The target is epiphycan-like isoform X1 from the fish group Clupeocephala, and the sequence used here may be a single domain of it.

Target sequence: MPSCLLCVCISGSVHCDDSDLTQIPPLPKETKHFYARFNKITEVRATDFININLLKQIDLSGNQTGKVNEDAFRSLLQLQDLMLADNNIYALPELPATLKHIDVGNNQLRSSGMHAEAFKNNNIQSMSQDTICNTQDKNKLPYFPQIVCICSHCQ

The starting design is a 76-residue minibinder: MSEEKKSYRVKVSPVESDDPDLEGKYRVTISDKRTGRELNNVIVSREEAFEAGKKFLEKGAKYVGEVPDELKKYLQ

Co-folded model of the target and the binder:
Amino acid sequence: MPSCLLCVCISGSVHCDDSDLTQIPPLPKETKHFYARFNKITEVRATDFININLLKQIDLSGNQTGKVNEDAFRSLLQLQDLMLADNNIYALPELPATLKHIDVGNNQLRSSGMHAEAFKNNNIQSMSQDTICNTQDKNKLPYFPQIVCICSHCQ
Amino acid sequence: MSEEKKSYRVKVSPVESDDPDLEGKYRVTISDKRTGRELNNVIVSREEAFEAGKKFLEKGAKYVGEVPDELKKYLQ
């Protein structure tokens, strides 16, 4: 079902919060902002964002997402914000170099799911405190000089 | 329809500007009900603005301020 039938589309934004979605719907090619919080989406497929090249922000927080395909974000060369908090994610794919802000707090990530390759060649400026603190071995995370908050020291 | 299922607040208002390119245009403001954060603020045609307002209200969004007559039938 096309997203603009299930969601409210206006001026490059697709607003799908609280829409009982079980999968990411087909998006208009011009989509710049995609909000689909508090749905029942179980995976991000390789095809979900193909040819949606103007995407700047994706918010899938509060879903049931476990699997994020390795190629899900590969073509998103304008993506700046990726919010995936409150899901069941166990591994991240390679993140695009344009990404500035990521939130994967309250997921199933371990040090094995936080591969250095996912953060290679990016300029991430902020990461949620829960993202950093939920990794079993914080010493193996890539250094992010713009992130000043670590677990027990973010008061 | 439960207030607790509404994720959005919506407002549709005429643009007040001396710019002739904006005459007759409307501003649609979408914010996060839970945090109050502005999610979208766009200037569009009157028709687009009221269609978006209708759709948000049909999905249970809360309207901000006095509801225009055109949107009153979509409340609840």

The site on the target combines hydrophobic residues (Val8, Ile10), polar ones (Ser11, Ser13, His15), aromatic rings (Tyr35, Phe38) and charged loop residues (Asp17, Asp18, Arg37). Every structure and outcome here is a computed view of the interface, not a laboratory measurement. Each round mutates the binder, starting from the running best and comparing against it.

## Round 1: I30V/N40T

Binder Ile30, on strand 2, rests against target His15, while Asn40, on strand 3, hydrogen-bonds to target Ser13 and His15. Would I30V/N40T hurt the binder's grip?

Result: No, it is predicted to improve it, and the variant becomes the running best. Val30 and Thr40 keep the same partners, and binder Leu39 now also packs against target His15. The compact side chains may let the sheet settle around that histidine, though neither mutation can be credited alone.

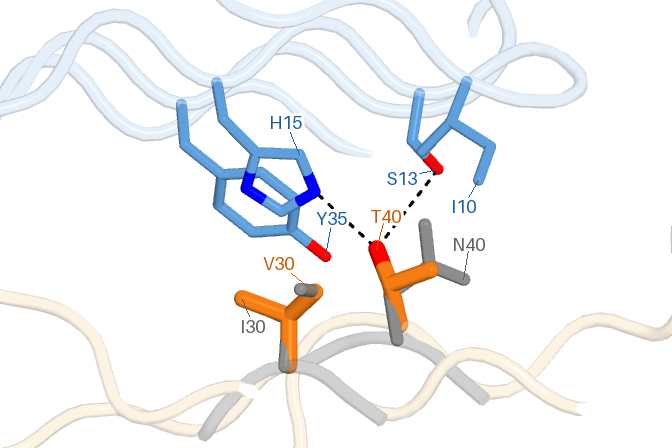
I30V/N40T, with old side chains in gray, new ones in orange, and target Ile10, Ser13, His15 and Tyr35 in blue. Throughout, dashed lines are the polar contacts of just the one model drawn; only those that persist from model to model count as bonds in the text.

## Round 2: K6N

Lys6, in a binder loop, only grazes target Asp18. Is K6N something we would regret ordering?

Result: No, predicted binding improves, and K6N is carried forward. Asn6 also just grazes target Asp18, while binder Arg34 loses a salt bridge to that residue and Lys59 leaves target Val8. These contacts do not explain the gain.

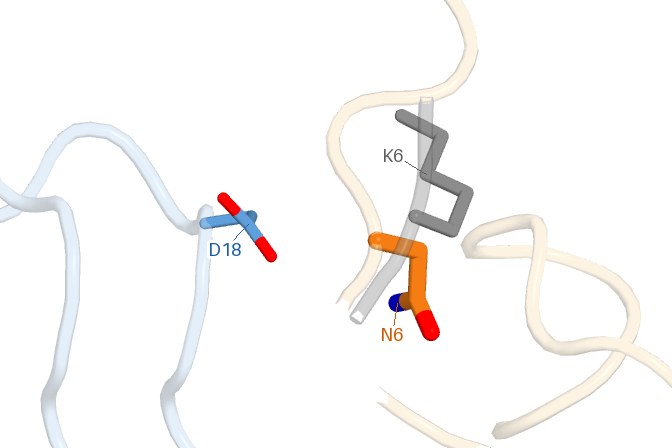
K6N beside target Asp18.

## Round 3: S7L/R34H

In the binder's loops, Ser7 lies against target Asp17 and Phe38 and hydrogen-bonds to target Asp18 through both backbone and side chain. Binder Arg34 touches target Phe38, near the like charge of target Arg37. True or false: S7L/R34H binds less tightly than the running best?

Result: True, far less tightly in the prediction. Leu7 merely leans on target Asp18, His34 finds no lasting partner, and binder Tyr8 loses its bond to the backbone of target Cys16. Losing the serine's hydrogen bonds probably matters, but R34H may share the blame.

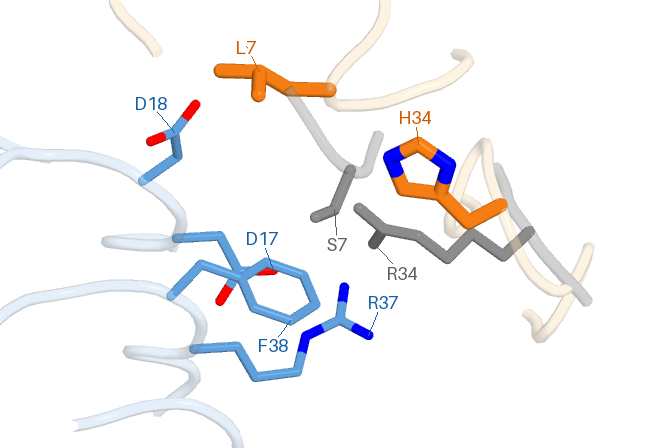
S7L/R34H with target Asp17, Asp18, Arg37 and Phe38.

## Round 4: T40H

Binder Thr40 hydrogen-bonds from strand 3 to target Ser13 and His15. Might T40H be expected to bind more poorly?

Result: Yes, much poorer binding is expected. His40 presses against target Ser13 and bonds instead to the backbone of target Ile10 and Ser11. The ring seems too large to make threonine's short-range bonds.

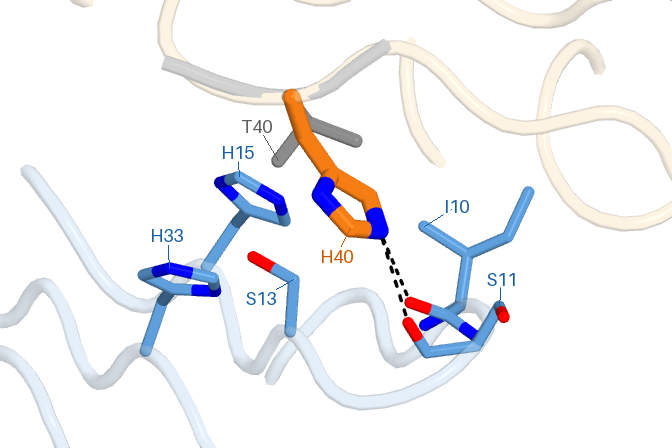
T40H among target Ile10, Ser11, Ser13, His15 and His33.

## Round 5: Y8K

Binder Tyr8, on strand 1, packs against target His15 and Asp17, and hydrogen-bonds to the target's Asp17 side chain and Cys16 and Asp17 backbone. Would Y8K loosen the binder's hold?

Result: Yes, it is predicted to weaken binding. Lys8 forms a salt bridge with target Asp17 and a hydrogen bond with target His15, but sits near target Arg37. The backbone bonds disappear, as do binder Ser7's bonds to target Asp18. A new charge pair apparently cannot replace the network around the ring.

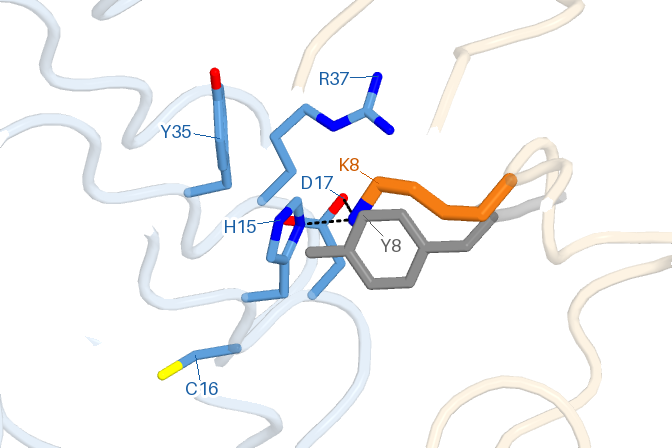
Y8K with target His15, Cys16, Asp17, Tyr35 and Arg37.

## Round 6: S7W

The binder's loop residue Ser7 touches target Asp17 and Phe38 and bonds to target Asp18. Would we regret ordering S7W?

Result: Probably, since modelled binding gets worse. Trp7 lies against target Asp18 and Phe38 without hydrogen-bonding to either. As with leucine, added bulk seems a poor trade for a small hydroxyl beside an acidic loop.

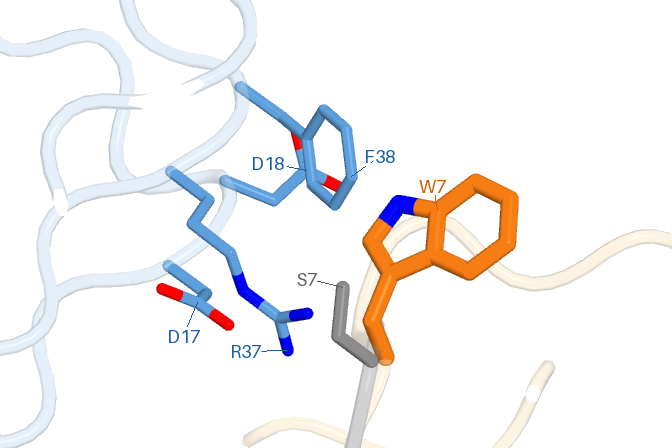
S7W with target Asp17, Asp18, Arg37 and Phe38.

## Round 7: L39A

Binder Leu39, on strand 3, nestles against target His15 and Tyr35, and its backbone hydrogen-bonds to that tyrosine. True or false: L39A binds less tightly than the running best?

Result: True, and the predicted loss is large. The variant cannot be placed reliably on the target, so its contacts are unknown. Alanine presumably leaves a gap where leucine meets the rings.

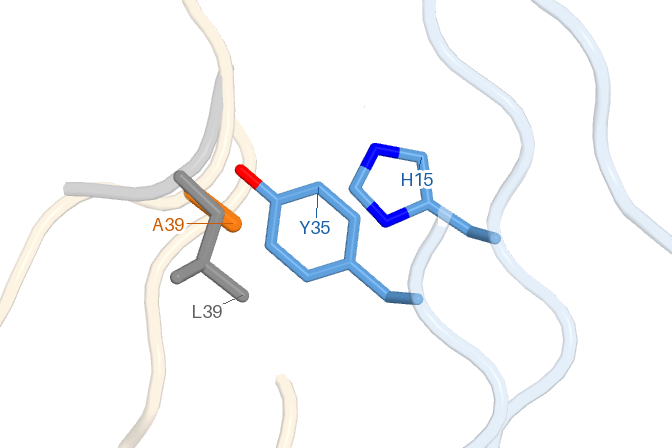
L39A laid onto the earlier design's pose, with target His15 and Tyr35.

## Round 8: V28M/R34T

Binder Val28, on strand 2, contacts target Ile10, and the loop residue Arg34 lies on target Phe38 near target Arg37. Might V28M/R34T bind more poorly?

Result: Yes, far poorer binding is expected. Met28 still reaches target Ile10, but Thr34 has no stable contact, and a new salt bridge from binder Lys5 to target Asp20 does not compensate. Crowding by methionine or loss of the arginine's packing could be responsible.

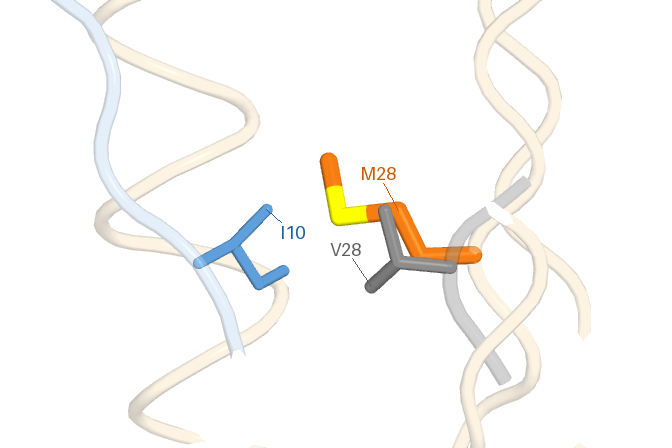
V28M beside target Ile10.

## Round 9: N6R/D32W

The binder's loop residue Asn6 brushes target Asp18, and Asp32, on strand 2, forms a salt bridge with target Arg37. Would N6R/D32W hurt the grip?

Result: Yes, it is predicted to weaken it greatly, and no trustworthy binding arrangement emerges. Replacing a salt bridge with a bulky neutral ring is a plausible cause, although N6R may contribute.

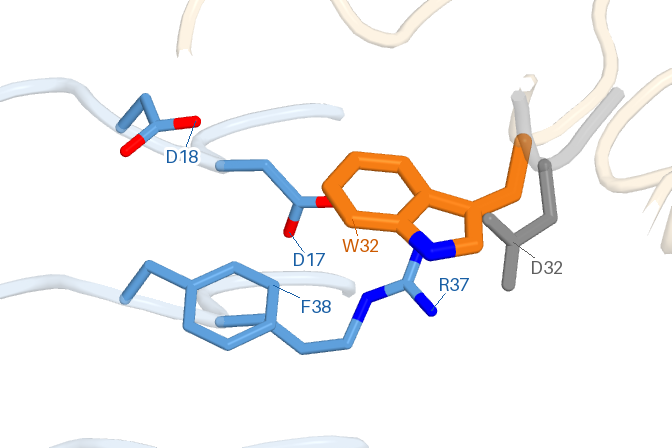
D32W with target Asp17, Asp18, Arg37 and Phe38.

## Round 10: E48N

Glu48, on the binder's helix, makes only glancing contact with target Ile10. Is E48N an order we would regret?

Result: Probably, as computed binding gets worse. Asn48 is just as peripheral. The mutation removes a negative charge, but the contacts offer no explanation.

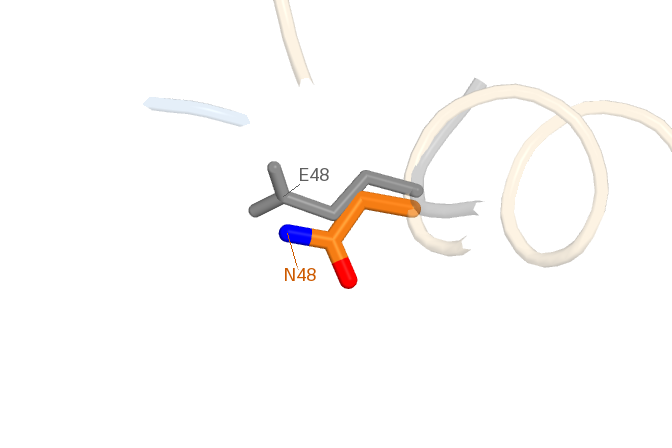
E48N, with no target residue near enough to draw.

## Round 11: T40Y

Back on strand 3, binder Thr40 bonds to target Ser13 and His15. True or false: T40Y binds less tightly than the running best?

Result: True, predicted binding is much weaker. Tyr40 spreads over target Ile10, Ser13, His15 and His33 and bonds to the backbone of target Ser11, but threonine's hydrogen bonds are gone. Together with T40H, this suggests that those bonds are worth more here than broad contact.

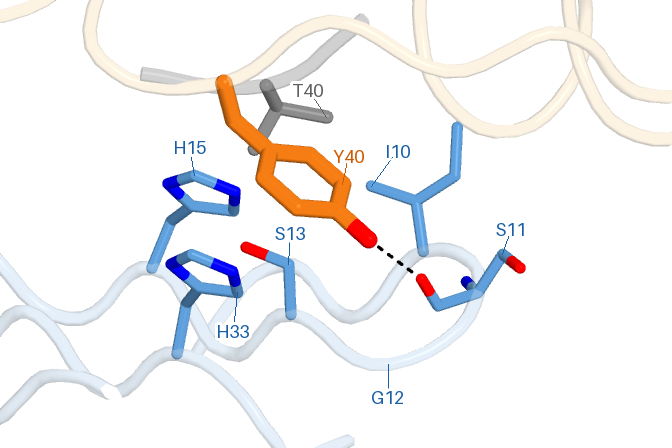
T40Y among target Ile10, Ser11, Ser13, His15 and His33.

## Round 12: F56Y

Phe56, on the binder's helix, sits against target Val8 and His15. Should we expect F56Y to bind more poorly?

Result: Yes, the prediction is far poorer. Tyr56 keeps that packing and adds a hydrogen bond to target His15, while binder Lys59 exchanges its bond to target Ser19 for contact with target Val8. Fitting a hydroxyl into this spot may cost more than its bond repays.

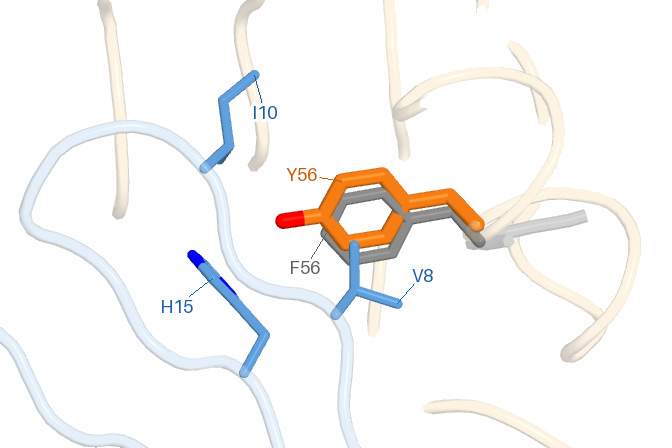
F56Y with target Val8, Ile10 and His15.

## Round 13: V42L

Binder Val42, on strand 3, touches target Ile10 and Ser11. Would V42L weaken the binder's hold?

Result: Yes, the modelled hold weakens sharply. Leu42 keeps target Ile10 but loses target Ser11, and binder Lys59 shifts as in the previous round. The longer side chain probably fits poorly in valine's space.

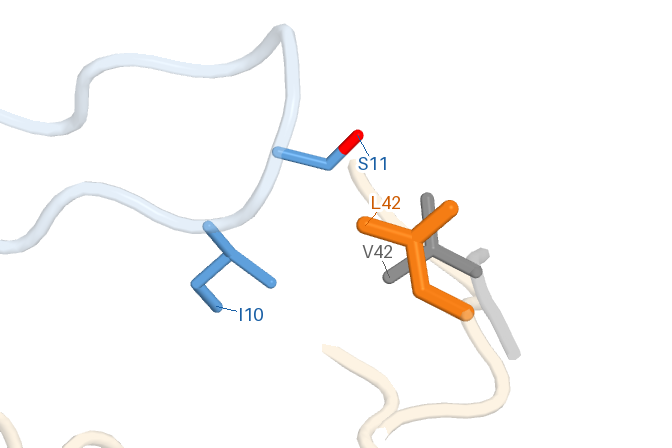
V42L with target Ile10 and Ser11.

## Round 14: F56T

The ring of binder Phe56 reaches from the helix to target Val8 and His15. Would we be sorry to have ordered F56T?

Result: Probably, because predicted binding gets much worse, and the binder's placement becomes uncertain. Threonine is likely too short and polar to bridge those residues.

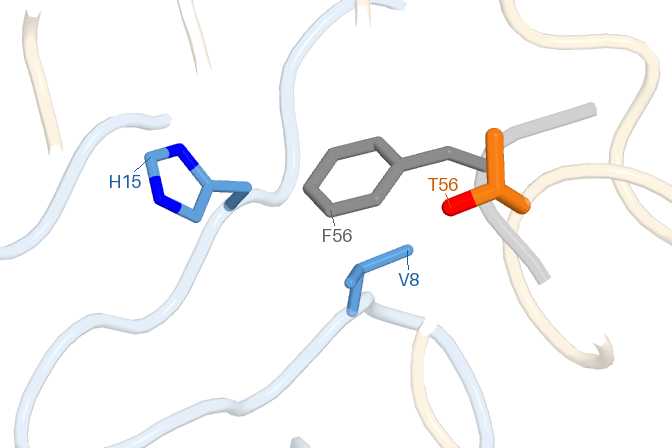
F56T with target Val8 and His15.

## Round 15: D32Q/F56I

Binder Asp32 pairs with target Arg37, and binder Phe56 covers target Val8 and His15. True or false: D32Q/F56I binds less tightly than the running best?

Result: True, by a wide predicted margin, with no dependable structure of the complex. Glutamine lacks the charge and isoleucine lacks the flat ring, so either or both could account for the loss.

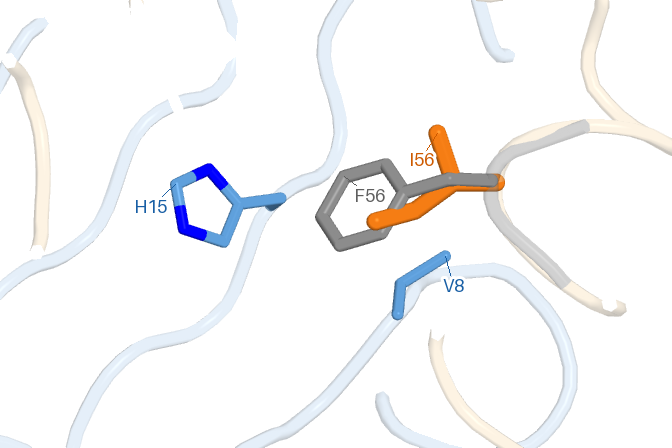
F56I laid onto the earlier design's pose, with target Val8 and His15.

## Round 16: V42I

Binder Val42 meets target Ile10 and Ser11 from strand 3. Might V42I, which adds one carbon, bind more poorly?

Result: Yes, poorer binding is expected, though the drop is smaller than with leucine. Ile42 retains both partners. Sharing valine's branching near the backbone may help, while the extra carbon still seems to crowd the site.

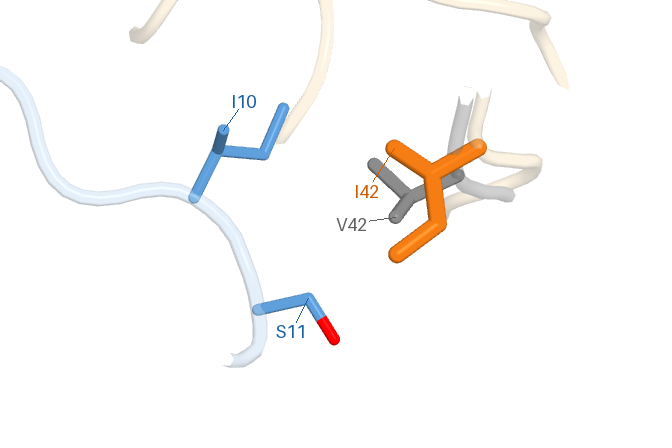
V42I with target Ile10 and Ser11.

## Round 17: E4K

Glu4, in a binder loop, has no consistent contact with the target. Would E4K hurt the grip?

Result: No, it is predicted to improve it, and this variant becomes the running best. Lys4 has no regular partner either, so direct contacts do not explain the gain. Longer-range attraction to the target's acidic loop is one possibility.

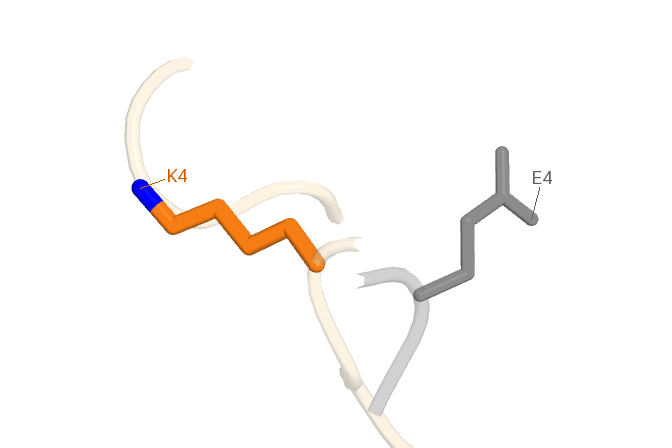
E4K, with the old binder laid onto the new pose and no target residue near enough to draw.

## Round 18: K62E

Lys62, in another binder loop, makes no lasting contact with the target. Is K62E something we would regret ordering?

Result: Probably, since predicted binding gets worse. Glu62 also stays unengaged, while binder Ser7 trades packing against target Asp17 for hydrogen bonds to target Asp17 and Arg37. That does not clearly explain the loss. Nor does a simple preference for positive charge, given K6N and E48N.

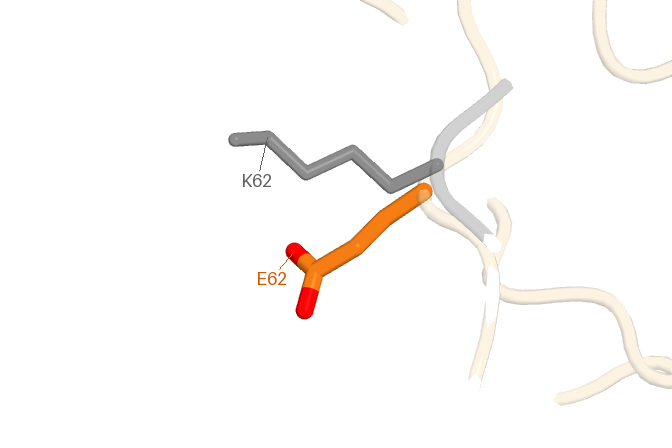
K62E, with no target residue near enough to draw.

## What the target wants

The overall best is the design from round 17, which carries E4K/K6N/I30V/N40T. It is predicted to bind far better than the start, and its interface is modelled with confidence.

Final sequence: MSEKKNSYRVKVSPVESDDPDLEGKYRVTVSDKRTGRELTNVIVSREEAFEAGKKFLEKGAKYVGEVPDELKKYLQ

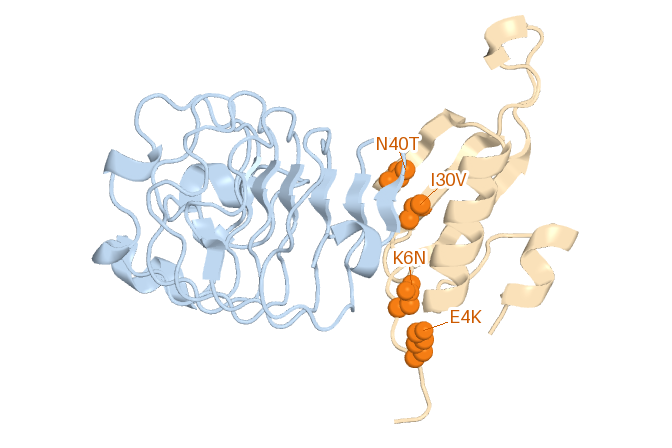
The final complex, with the target in pale blue, the binder in pale orange, and side chains that differ from the start as orange spheres.

The predictions favor closely sized hydrophobic side chains over the target's strands. Binder Val28, Val42, Val44 and Ala52 surround target Ile10, and valine does best of the residues tried at position 42. Binder Val30, Leu39 and Phe56 enclose target His15, with leucine also reaching target Tyr35 and the plain phenyl ring reaching target Val8. Binder Lys55 and Lys59 add cover over that valine.

Around this core, they favor precise polar contacts: a small Thr40 for target Ser13 and His15, Tyr8 for target His15, Cys16 and Asp17, and Ser7 for target Asp18. Binder Asp32, which pairs with target Arg37, and binder Arg34 both look worth keeping, although neither is mutated alone. At the binder's edge, Lys4, Asn6, Glu48 and Lys62 are preferred for reasons the contacts leave open.

The predictions argue against enlarging binder positions 7, 40 or 42, trimming Leu39, replacing Tyr8 with lysine, and shrinking Phe56 or giving it a hydroxyl. On this surface, an extra hydrogen bond or salt bridge is not expected to help if it disturbs the existing fit.